# Reshaping a minibinder for an MmcQ family protein

The starting design was a minibinder of 81 residues, which met an MmcQ family protein from the Terrabacteria group through its β-strands, their loops and a helix.

Target sequence: MSIEKEVFKRCKIDFEKLLSYGFSNENGDYIYSKNIMNDNFRVDIIVTKDGRIAGTVLDLSLYEEYTNFRIESLVGEFVAKVREEFENILWDIKNSCTTTEYFLSGQANRISHLIIQKYDDKPEFLWKKYPGYGIYRNTSNEKWYALIMNISIGKISQGDYEVEIINVKLNEEKIKKLLKQKGFYQAYHMNKKNWISIILDNTLSDDEIMSYIEESHRFTEMTDR

Starting binder sequence: DIDLDYVEERVEEKLKEKHGGKAKNGEAFYMPEAQEGNKVIYDVIFAADKKVLEYAVYVEVDDDSGDKDVKIKLYPLSEDQ

Folding the sequences together gives this model.
Amino acid sequence: MSIEKEVFKRCKIDFEKLLSYGFSNENGDYIYSKNIMNDNFRVDIIVTKDGRIAGTVLDLSLYEEYTNFRIESLVGEFVAKVREEFENILWDIKNSCTTTEYFLSGQANRISHLIIQKYDDKPEFLWKKYPGYGIYRNTSNEKWYALIMNISIGKISQGDYEVEIINVKLNEEKIKKLLKQKGFYQAYHMNKKNWISIILDNTLSDDEIMSYIEESHRFTEMTDR
Amino acid sequence: DIDLDYVEERVEEKLKEKHGGKAKNGEAFYMPEAQEGNKVIYDVIFAADKKVLEYAVYVEVDDDSGDKDVKIKLYPLSEDQ
Repeated sequence: MSIEKEVFKRCKIDFEKLLSYGFSNENGDYIYSKNIMNDNFRVDIIVTKDGRIAGTVLDLSLYEEYTNFRIESLVGEFVAKVREEFENILWDIKNSCTTTEYFLSGQANRISHLIIQKYDDKPEFLWKKYPGYGIYRNTSNEKWYALIMNISIGKISQGDYEVEIINVKLNEEKIKKLLKQKGFYQAYHMNKKNWISIILDNTLSDDEIMSYIEESHRFTEMTDR
Repeated sequence: DIDLDYVEERVEEKLKEKHGGKAKNGEAFYMPEAQEGNKVIYDVIFAADKKVLEYAVYVEVDDDSGDKDVKIKLYPLSEDQ
């Protein structure tokens, strides 16, 4: 994974903030330059119209691209310093010009924000094979109370498009009733006695989903025995 | 036909037994990787006591005299921490 991809994962570029930061708009592409290494090198950053970000490092004495900093096994003091200064520029842009988006859909990201507001909880991404699967733990007892996943809709219903779902923990009788309602499905790959899946496509309102998340969080505390 | 809900309950019981009392409130995620006849293979993530473990889980269901007998083998895919 490129340095740019690692730094800017799970965030969305705010193009108005790019201008305030010092980028120039060139036909919808945004360009920023900064000298590093005592003005011997120049970092050039481009953010494209579609929000992709890329950097290059130019050796100003040779007018040649310097690429050694992208080779992780190169560990000399000079290469490491170039890499560090390049990364620092990217992190500063990320911190100044982006918003965090942990998930793909609008509803999943709104729910993520509401969870931060309510519990100060961020999702944990535990699976290498499923990098979009974020779990939420009750910090008092480490129990899972929610899991947001991107899946093909055909795994729970009909169709072949991507959708996000949230698994929440509820009592067994409530789950049986909810499975009869639109937007609720048998727990996706979790224990079906106390887990249920809710589709995150605006079928239910954010407030309704948050009420189930809050109930799930309370459920983990009642079963902490 | 294999009752996957029943199988997953038996796998969860075996994981909790293997990890003892600290794992009694453990959480698991069951990804079916393969199914053939009376056999199922899962990739299972098991989280308990601040540990996250991954298993390849091989299940064989004995349907000779009822559908209640399952043979479960757990193969760790990560170090126990």

All structures and outcomes here were computed rather than measured, so real binding may differ.

The binder's first strand placed F29 among the target's W127, Y133, L147, M149, Y188, H189 and M190. (Throughout, residues numbered above 100 are the target's, and the rest are the binder's.) Y30 hydrogen-bonded backbone to backbone with H189, which M31 and P32 also touched. On the other strands, I45 lay against W127, A47 against W144 and V52 against L126. Salt bridges joined E27 to K169 and D5 to K192.

Each step changed the baseline, meaning the best design so far.

## Step 1: E27→D/A47→N/V52→I

Introducing E27→D/A47→N/V52→I greatly raised the binder's predicted affinity, and this became the baseline.

In its loop, the shorter D27 kept the K169 salt bridge and added a hydrogen bond to the W144 backbone. N47, on the second strand, reached the backbone of E142, which alanine's methyl group could not hydrogen-bond to. I52, on the third, now touched W144 as well as L126. A closer fit around W144 probably helped, though no single swap can take the credit.

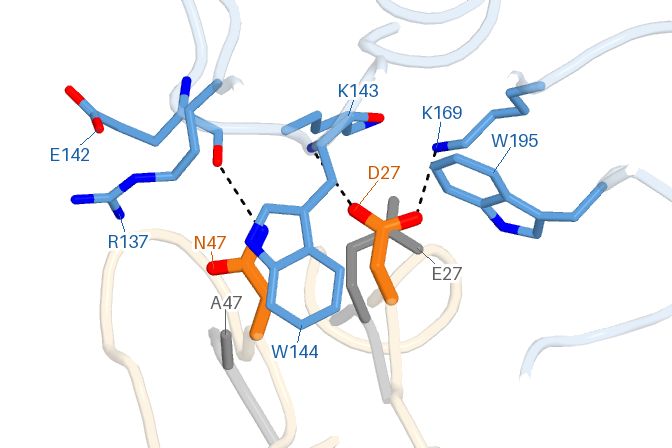
E27→D and A47→N near the target's E142, W144 and K169, with old side chains gray, new ones orange and target residues blue. In every panel, a dashed line is a polar contact in that particular model; the description keeps to bonds found in a majority of the models.

## Step 2: E12→Q/A28→I/I45→F

The modelled interface after E12→Q/A28→I/I45→F was less stable, so the baseline stood.

On the helix, Q12 lost the hydrogen bond that E12 had made to N191. F45 touched only W127, where isoleucine had also reached L126 and W144, while position 28 just grazed the target either way. F29 also drew away from M149 and M190, so thinner hydrophobic contact may have contributed.

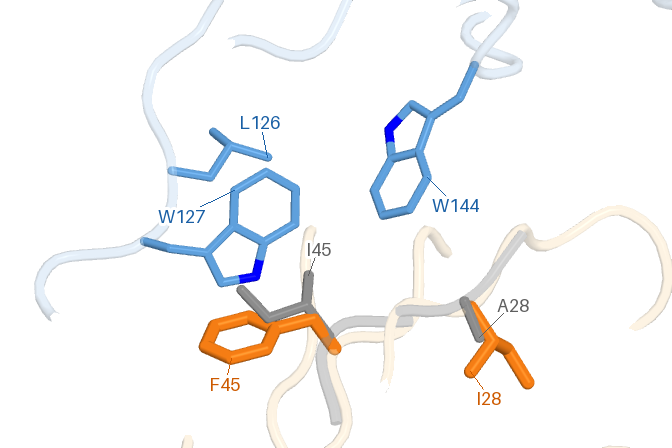
I45→F and A28→I with the target's L126, W127 and W144.

## Step 3: D27→E/Y30→V/N47→S

With D27→E/Y30→V/N47→S built in, the binder was predicted to be a far looser partner, and the swaps were dropped.

It could no longer be placed reliably on the target. The replaced residues had all hydrogen-bonded to the target's backbone: D27 at W144, Y30 at H189 and N47 at E142. Disturbing them together may have been too much, even though glutamate at 27 had been workable in the starting design.

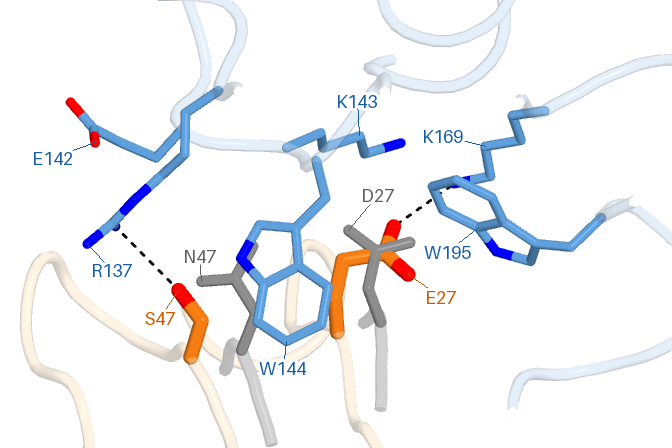
D27→E and N47→S with the target's R137, E142, W144 and K169.

## Step 4: Y30→F/I45→Y/N47→S

Y30→F/I45→Y/N47→S was expected to lower affinity and was not kept.

F30 preserved the bonding to H189, which runs through the backbone and needs no hydroxyl. Y45 held W127 but gave up L126 and W144, and S47 traded the E142 backbone bond for one to R137. Farther off, D5 lost K192 and M31 left Y130. The cost could not be pinned on any one swap.

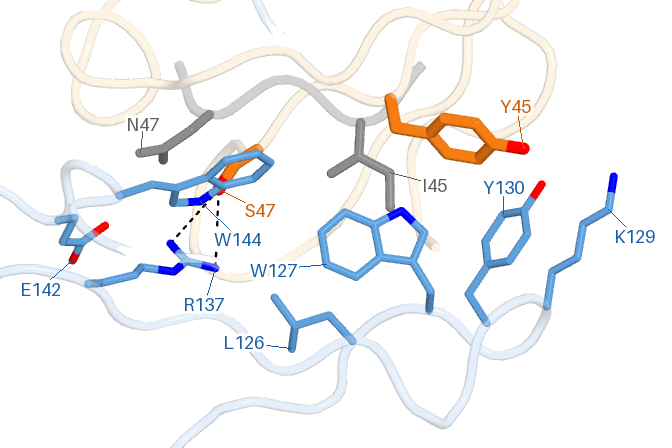
I45→Y and N47→S with the target's W127, R137, E142 and W144.

## Step 5: E54→R

Introducing E54→R left predicted affinity about the same, and the baseline kept its glutamate.

E54, on the third strand, had no lasting contact with the target, whereas the longer arginine hydrogen-bonded to the L126 backbone. Such a bond may gain little if water can satisfy the same groups.

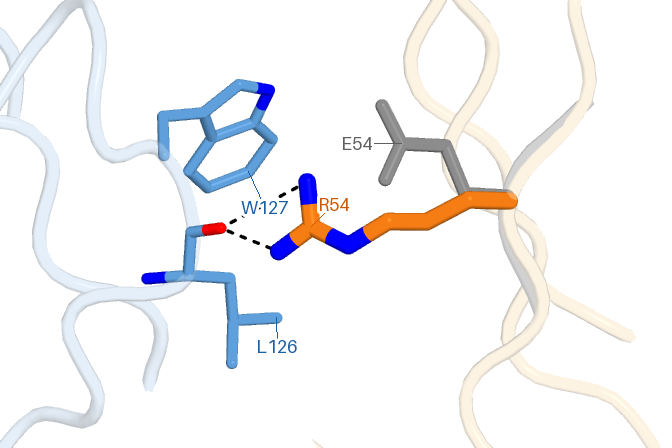
E54→R with the target's L126 and W127.

## Step 6: D27→V/F29→M/K50→Y

After D27→V/F29→M/K50→Y, the interface was computed to be less stable, and the baseline stayed.

The binder shifted on the target. V27 found nonpolar contacts with W127, I135 and W144, but could supply neither the K169 salt bridge nor the W144 hydrogen bond. M29 lacked the phenyl ring's contacts with W144, L147, M149 and M190, and Y50 let go of E142. The new contacts apparently did not repay these losses.

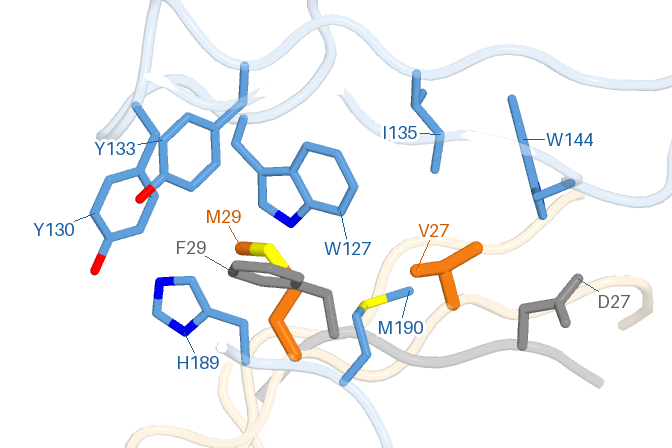
F29→M and D27→V with the target's W127, Y133, I135, W144 and H189.

## Step 7: D27→N

Engineering in D27→N made the binder a far looser partner in the prediction, so D27 remained.

No trustworthy binding arrangement emerged. Asparagine is nearly the same shape as aspartate and can still hydrogen-bond, but it is neutral. This lone swap therefore suggests that the negative charge facing K169 mattered greatly.

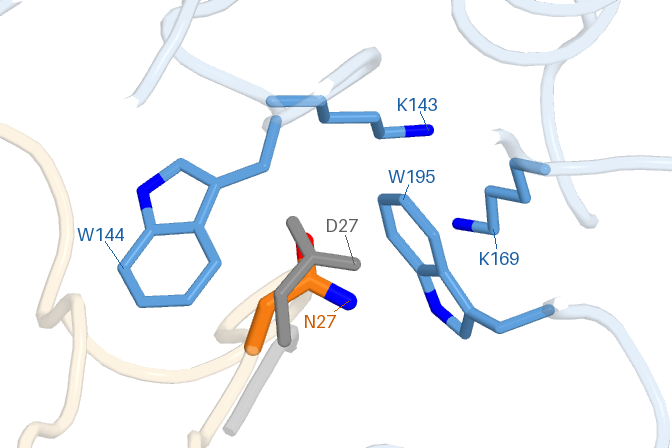
D27→N with the target's K143, W144, K169 and W195.

## Step 8: I45→Y

I45→Y alone was expected to leave affinity roughly intact, and it was not adopted here.

The tyrosine stayed against W127 but lost L126 and W144, and P32 slipped off H189. An aromatic ring beside the tryptophan may have roughly offset the loss of isoleucine's broader contact.

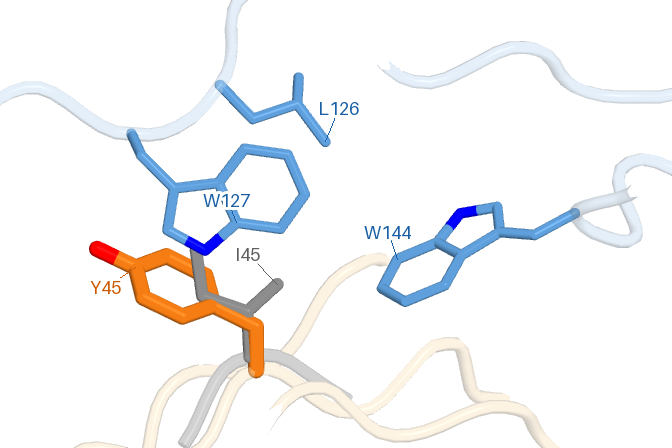
I45→Y with the target's L126, W127 and W144.

## Step 9: K50→Q

Introducing K50→Q kept modelled affinity about level, leaving the baseline unchanged.

Glutamine rested against E142 as lysine had, and E33 gained a hydrogen bond to Y130. The positive charge at this loop position seemed dispensable, despite its acidic neighbour.

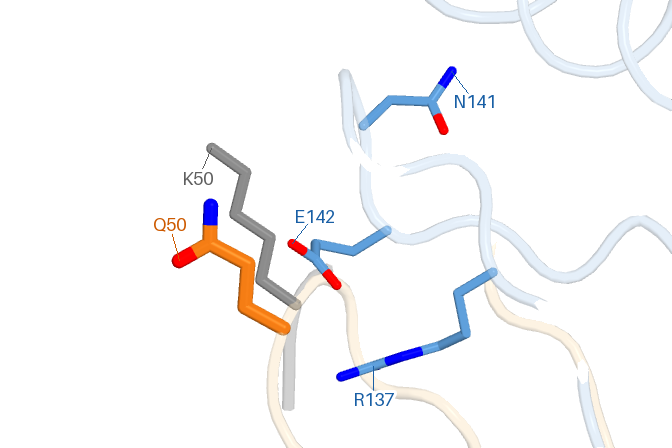
K50→Q with the target's R137, N141 and E142.

## Step 10: D5→N/E8→K/E12→P

The predicted interface after D5→N/E8→K/E12→P was far less stable, and these helix swaps were discarded.

N5 lost the K192 salt bridge and P12 the hydrogen bond to N191, although K8 gained a bond to the M190 backbone. Proline lacks the backbone NH that a helix relies on, so it may also have distorted the binder itself.

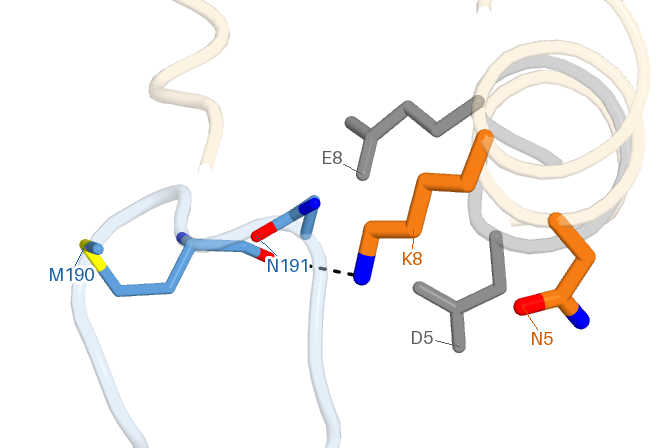
E8→K and D5→N near the target's M190 and N191, with the old binder laid onto the new pose.

## Step 11: N25→D

With N25→D built in, the binder was predicted to be a tighter partner, and it became the baseline.

In the loop before the first strand, N25 had hydrogen-bonded to the T223 backbone. D25 formed a salt bridge with R225 instead. Hydrogen bonds also appeared from K24 to N141, G26 to W195 and N47 to R137, while some contacts faded, including that of I45 with L126. The added charge plausibly settled the loop against a basic part of the target.

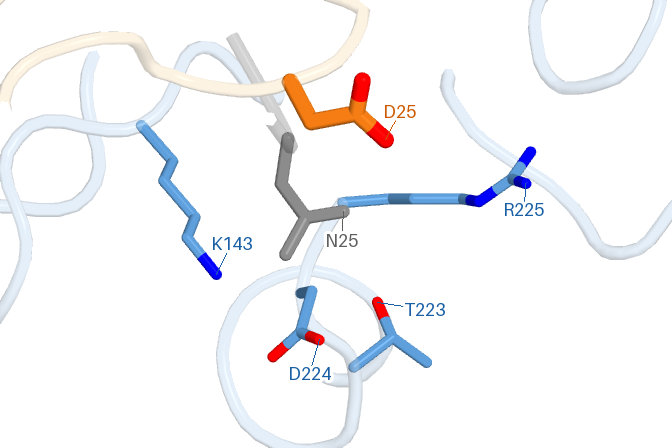
N25→D with the target's K143, T223, D224 and R225.

## Step 12: D25→H/A28→R/I45→F

D25→H/A28→R/I45→F was expected to lower affinity sharply and was set aside.

H25 still hydrogen-bonded to R225, but the salt bridge was gone, as was the one between D5 and K192. R28 only skimmed the target, and F45 exchanged W144 for Y130 while keeping W127. Removing an acid and adding a base probably suited this lysine-rich site poorly, though the effects were not separated.

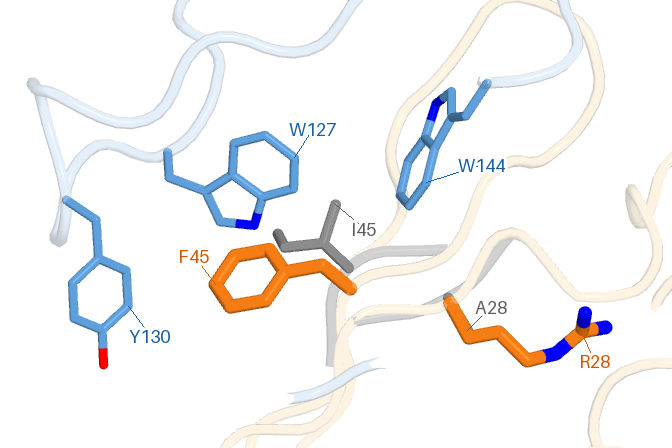
I45→F and A28→R with the target's W127, Y130 and W144.

## Step 13: D27→I

Introducing D27→I greatly reduced predicted affinity, and the baseline held.

The binder's placement became too uncertain to read contacts from. Isoleucine's side chain can neither pair with K169 nor hydrogen-bond to the W144 backbone, which likely explains the drop.

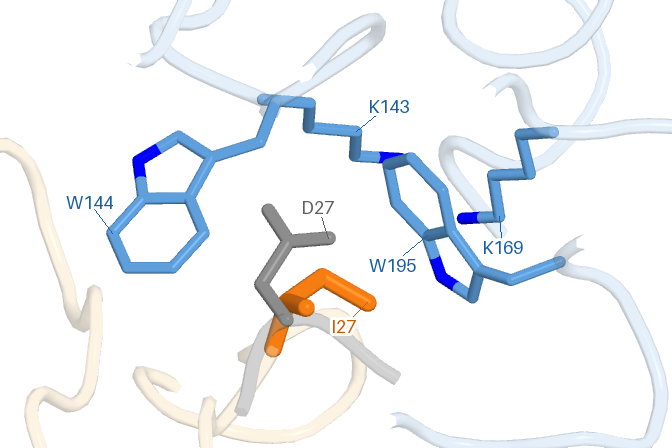
D27→I with the target's K143, W144, K169 and W195.

## Step 14: I45→Y

After I45→Y, now made alongside D25, the modelled interface was more stable, and the swap joined the baseline.

Y45 kept W127 and gave up W144, while I52 gained contact with W127. The same swap had been neutral in step 8. Perhaps it cost less now that I45 had already lost L126, but the contacts do not settle the question.

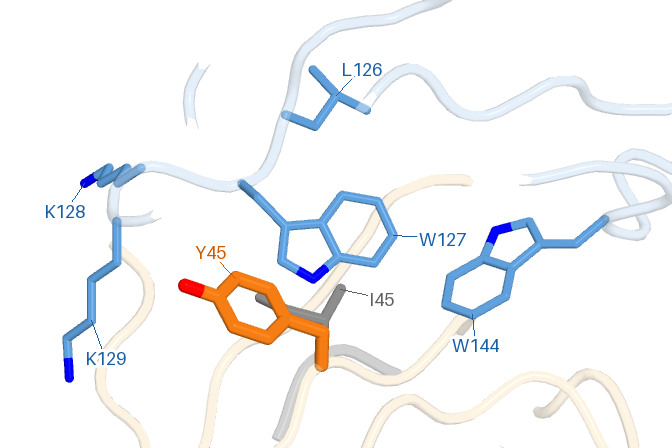
I45→Y with the target's L126, W127, K129 and W144.

## Step 15: Y45→E

Engineering in Y45→E gave a far looser predicted partner, so the tyrosine stayed.

E45 still touched W127, but formed no salt bridge with nearby K128 or K129. Elsewhere, K24 lost N141, F29 lost M190 and P32 lost H189. A carboxylate is costly to pull out of water, and was probably a poor substitute for a ring against tryptophan.

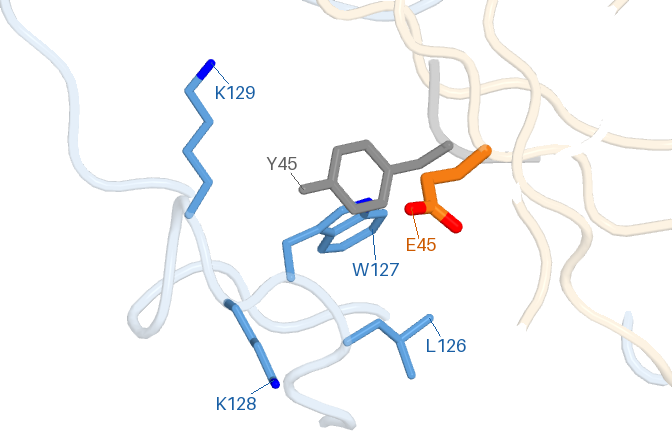
Y45→E with the target's L126, W127, K128 and K129.

## The resulting design

The best design came from step 14 and carried N25→D/E27→D/I45→Y/A47→N/V52→I. It was predicted to bind far better than the start, with a confidently modelled interface.

Final binder sequence: DIDLDYVEERVEEKLKEKHGGKAKDGDAFYMPEAQEGNKVIYDVYFNADKKILEYAVYVEVDDDSGDKDVKIKLYPLSEDQ

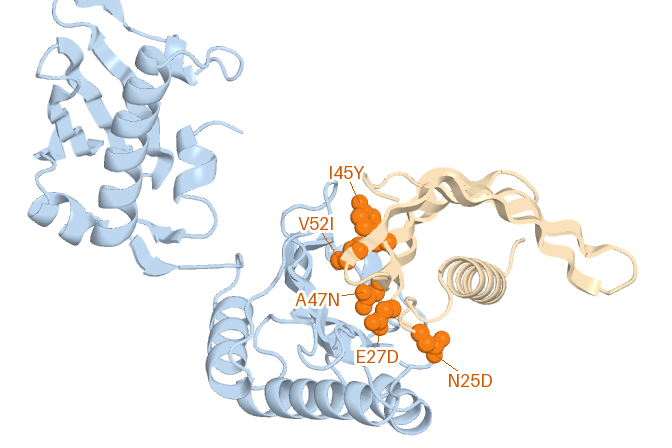
The whole final complex, with the target pale blue, the binder pale orange and side chains that differ from the start as orange spheres.

## What this target wants from a binder

The predictions most clearly favor aspartate at binder position 27, where it pairs with the target's K169 and hydrogen-bonds to the W144 backbone. They also favor aspartate at 25, although its R225 salt bridge was not among the final model's contacts. In that model, D5 paired with K192, and E33 and D43 with K129, so acids facing the target's lysines were a recurring theme.

At the hydrophobic centre, the favored design kept F29 in its aromatic and aliphatic pocket, with the backbone of position 30 bonded to H189. N47 offered hydrogen bonds to R137 and E142, and I52 covered L126, W127 and W144, though none of these positions was tested alone. Against W127, tyrosine at 45 matched isoleucine, and surpassed it once D25 was present. Positions 50 and 54 each tolerated another polar residue.

The predictions argue against a neutral residue at 27 or an acid at 45. With less certainty, since these swaps came in groups, they also discourage replacing F29, putting phenylalanine at 45 or serine at 47, enlarging position 28, and stripping the helix of its acids or placing proline in it.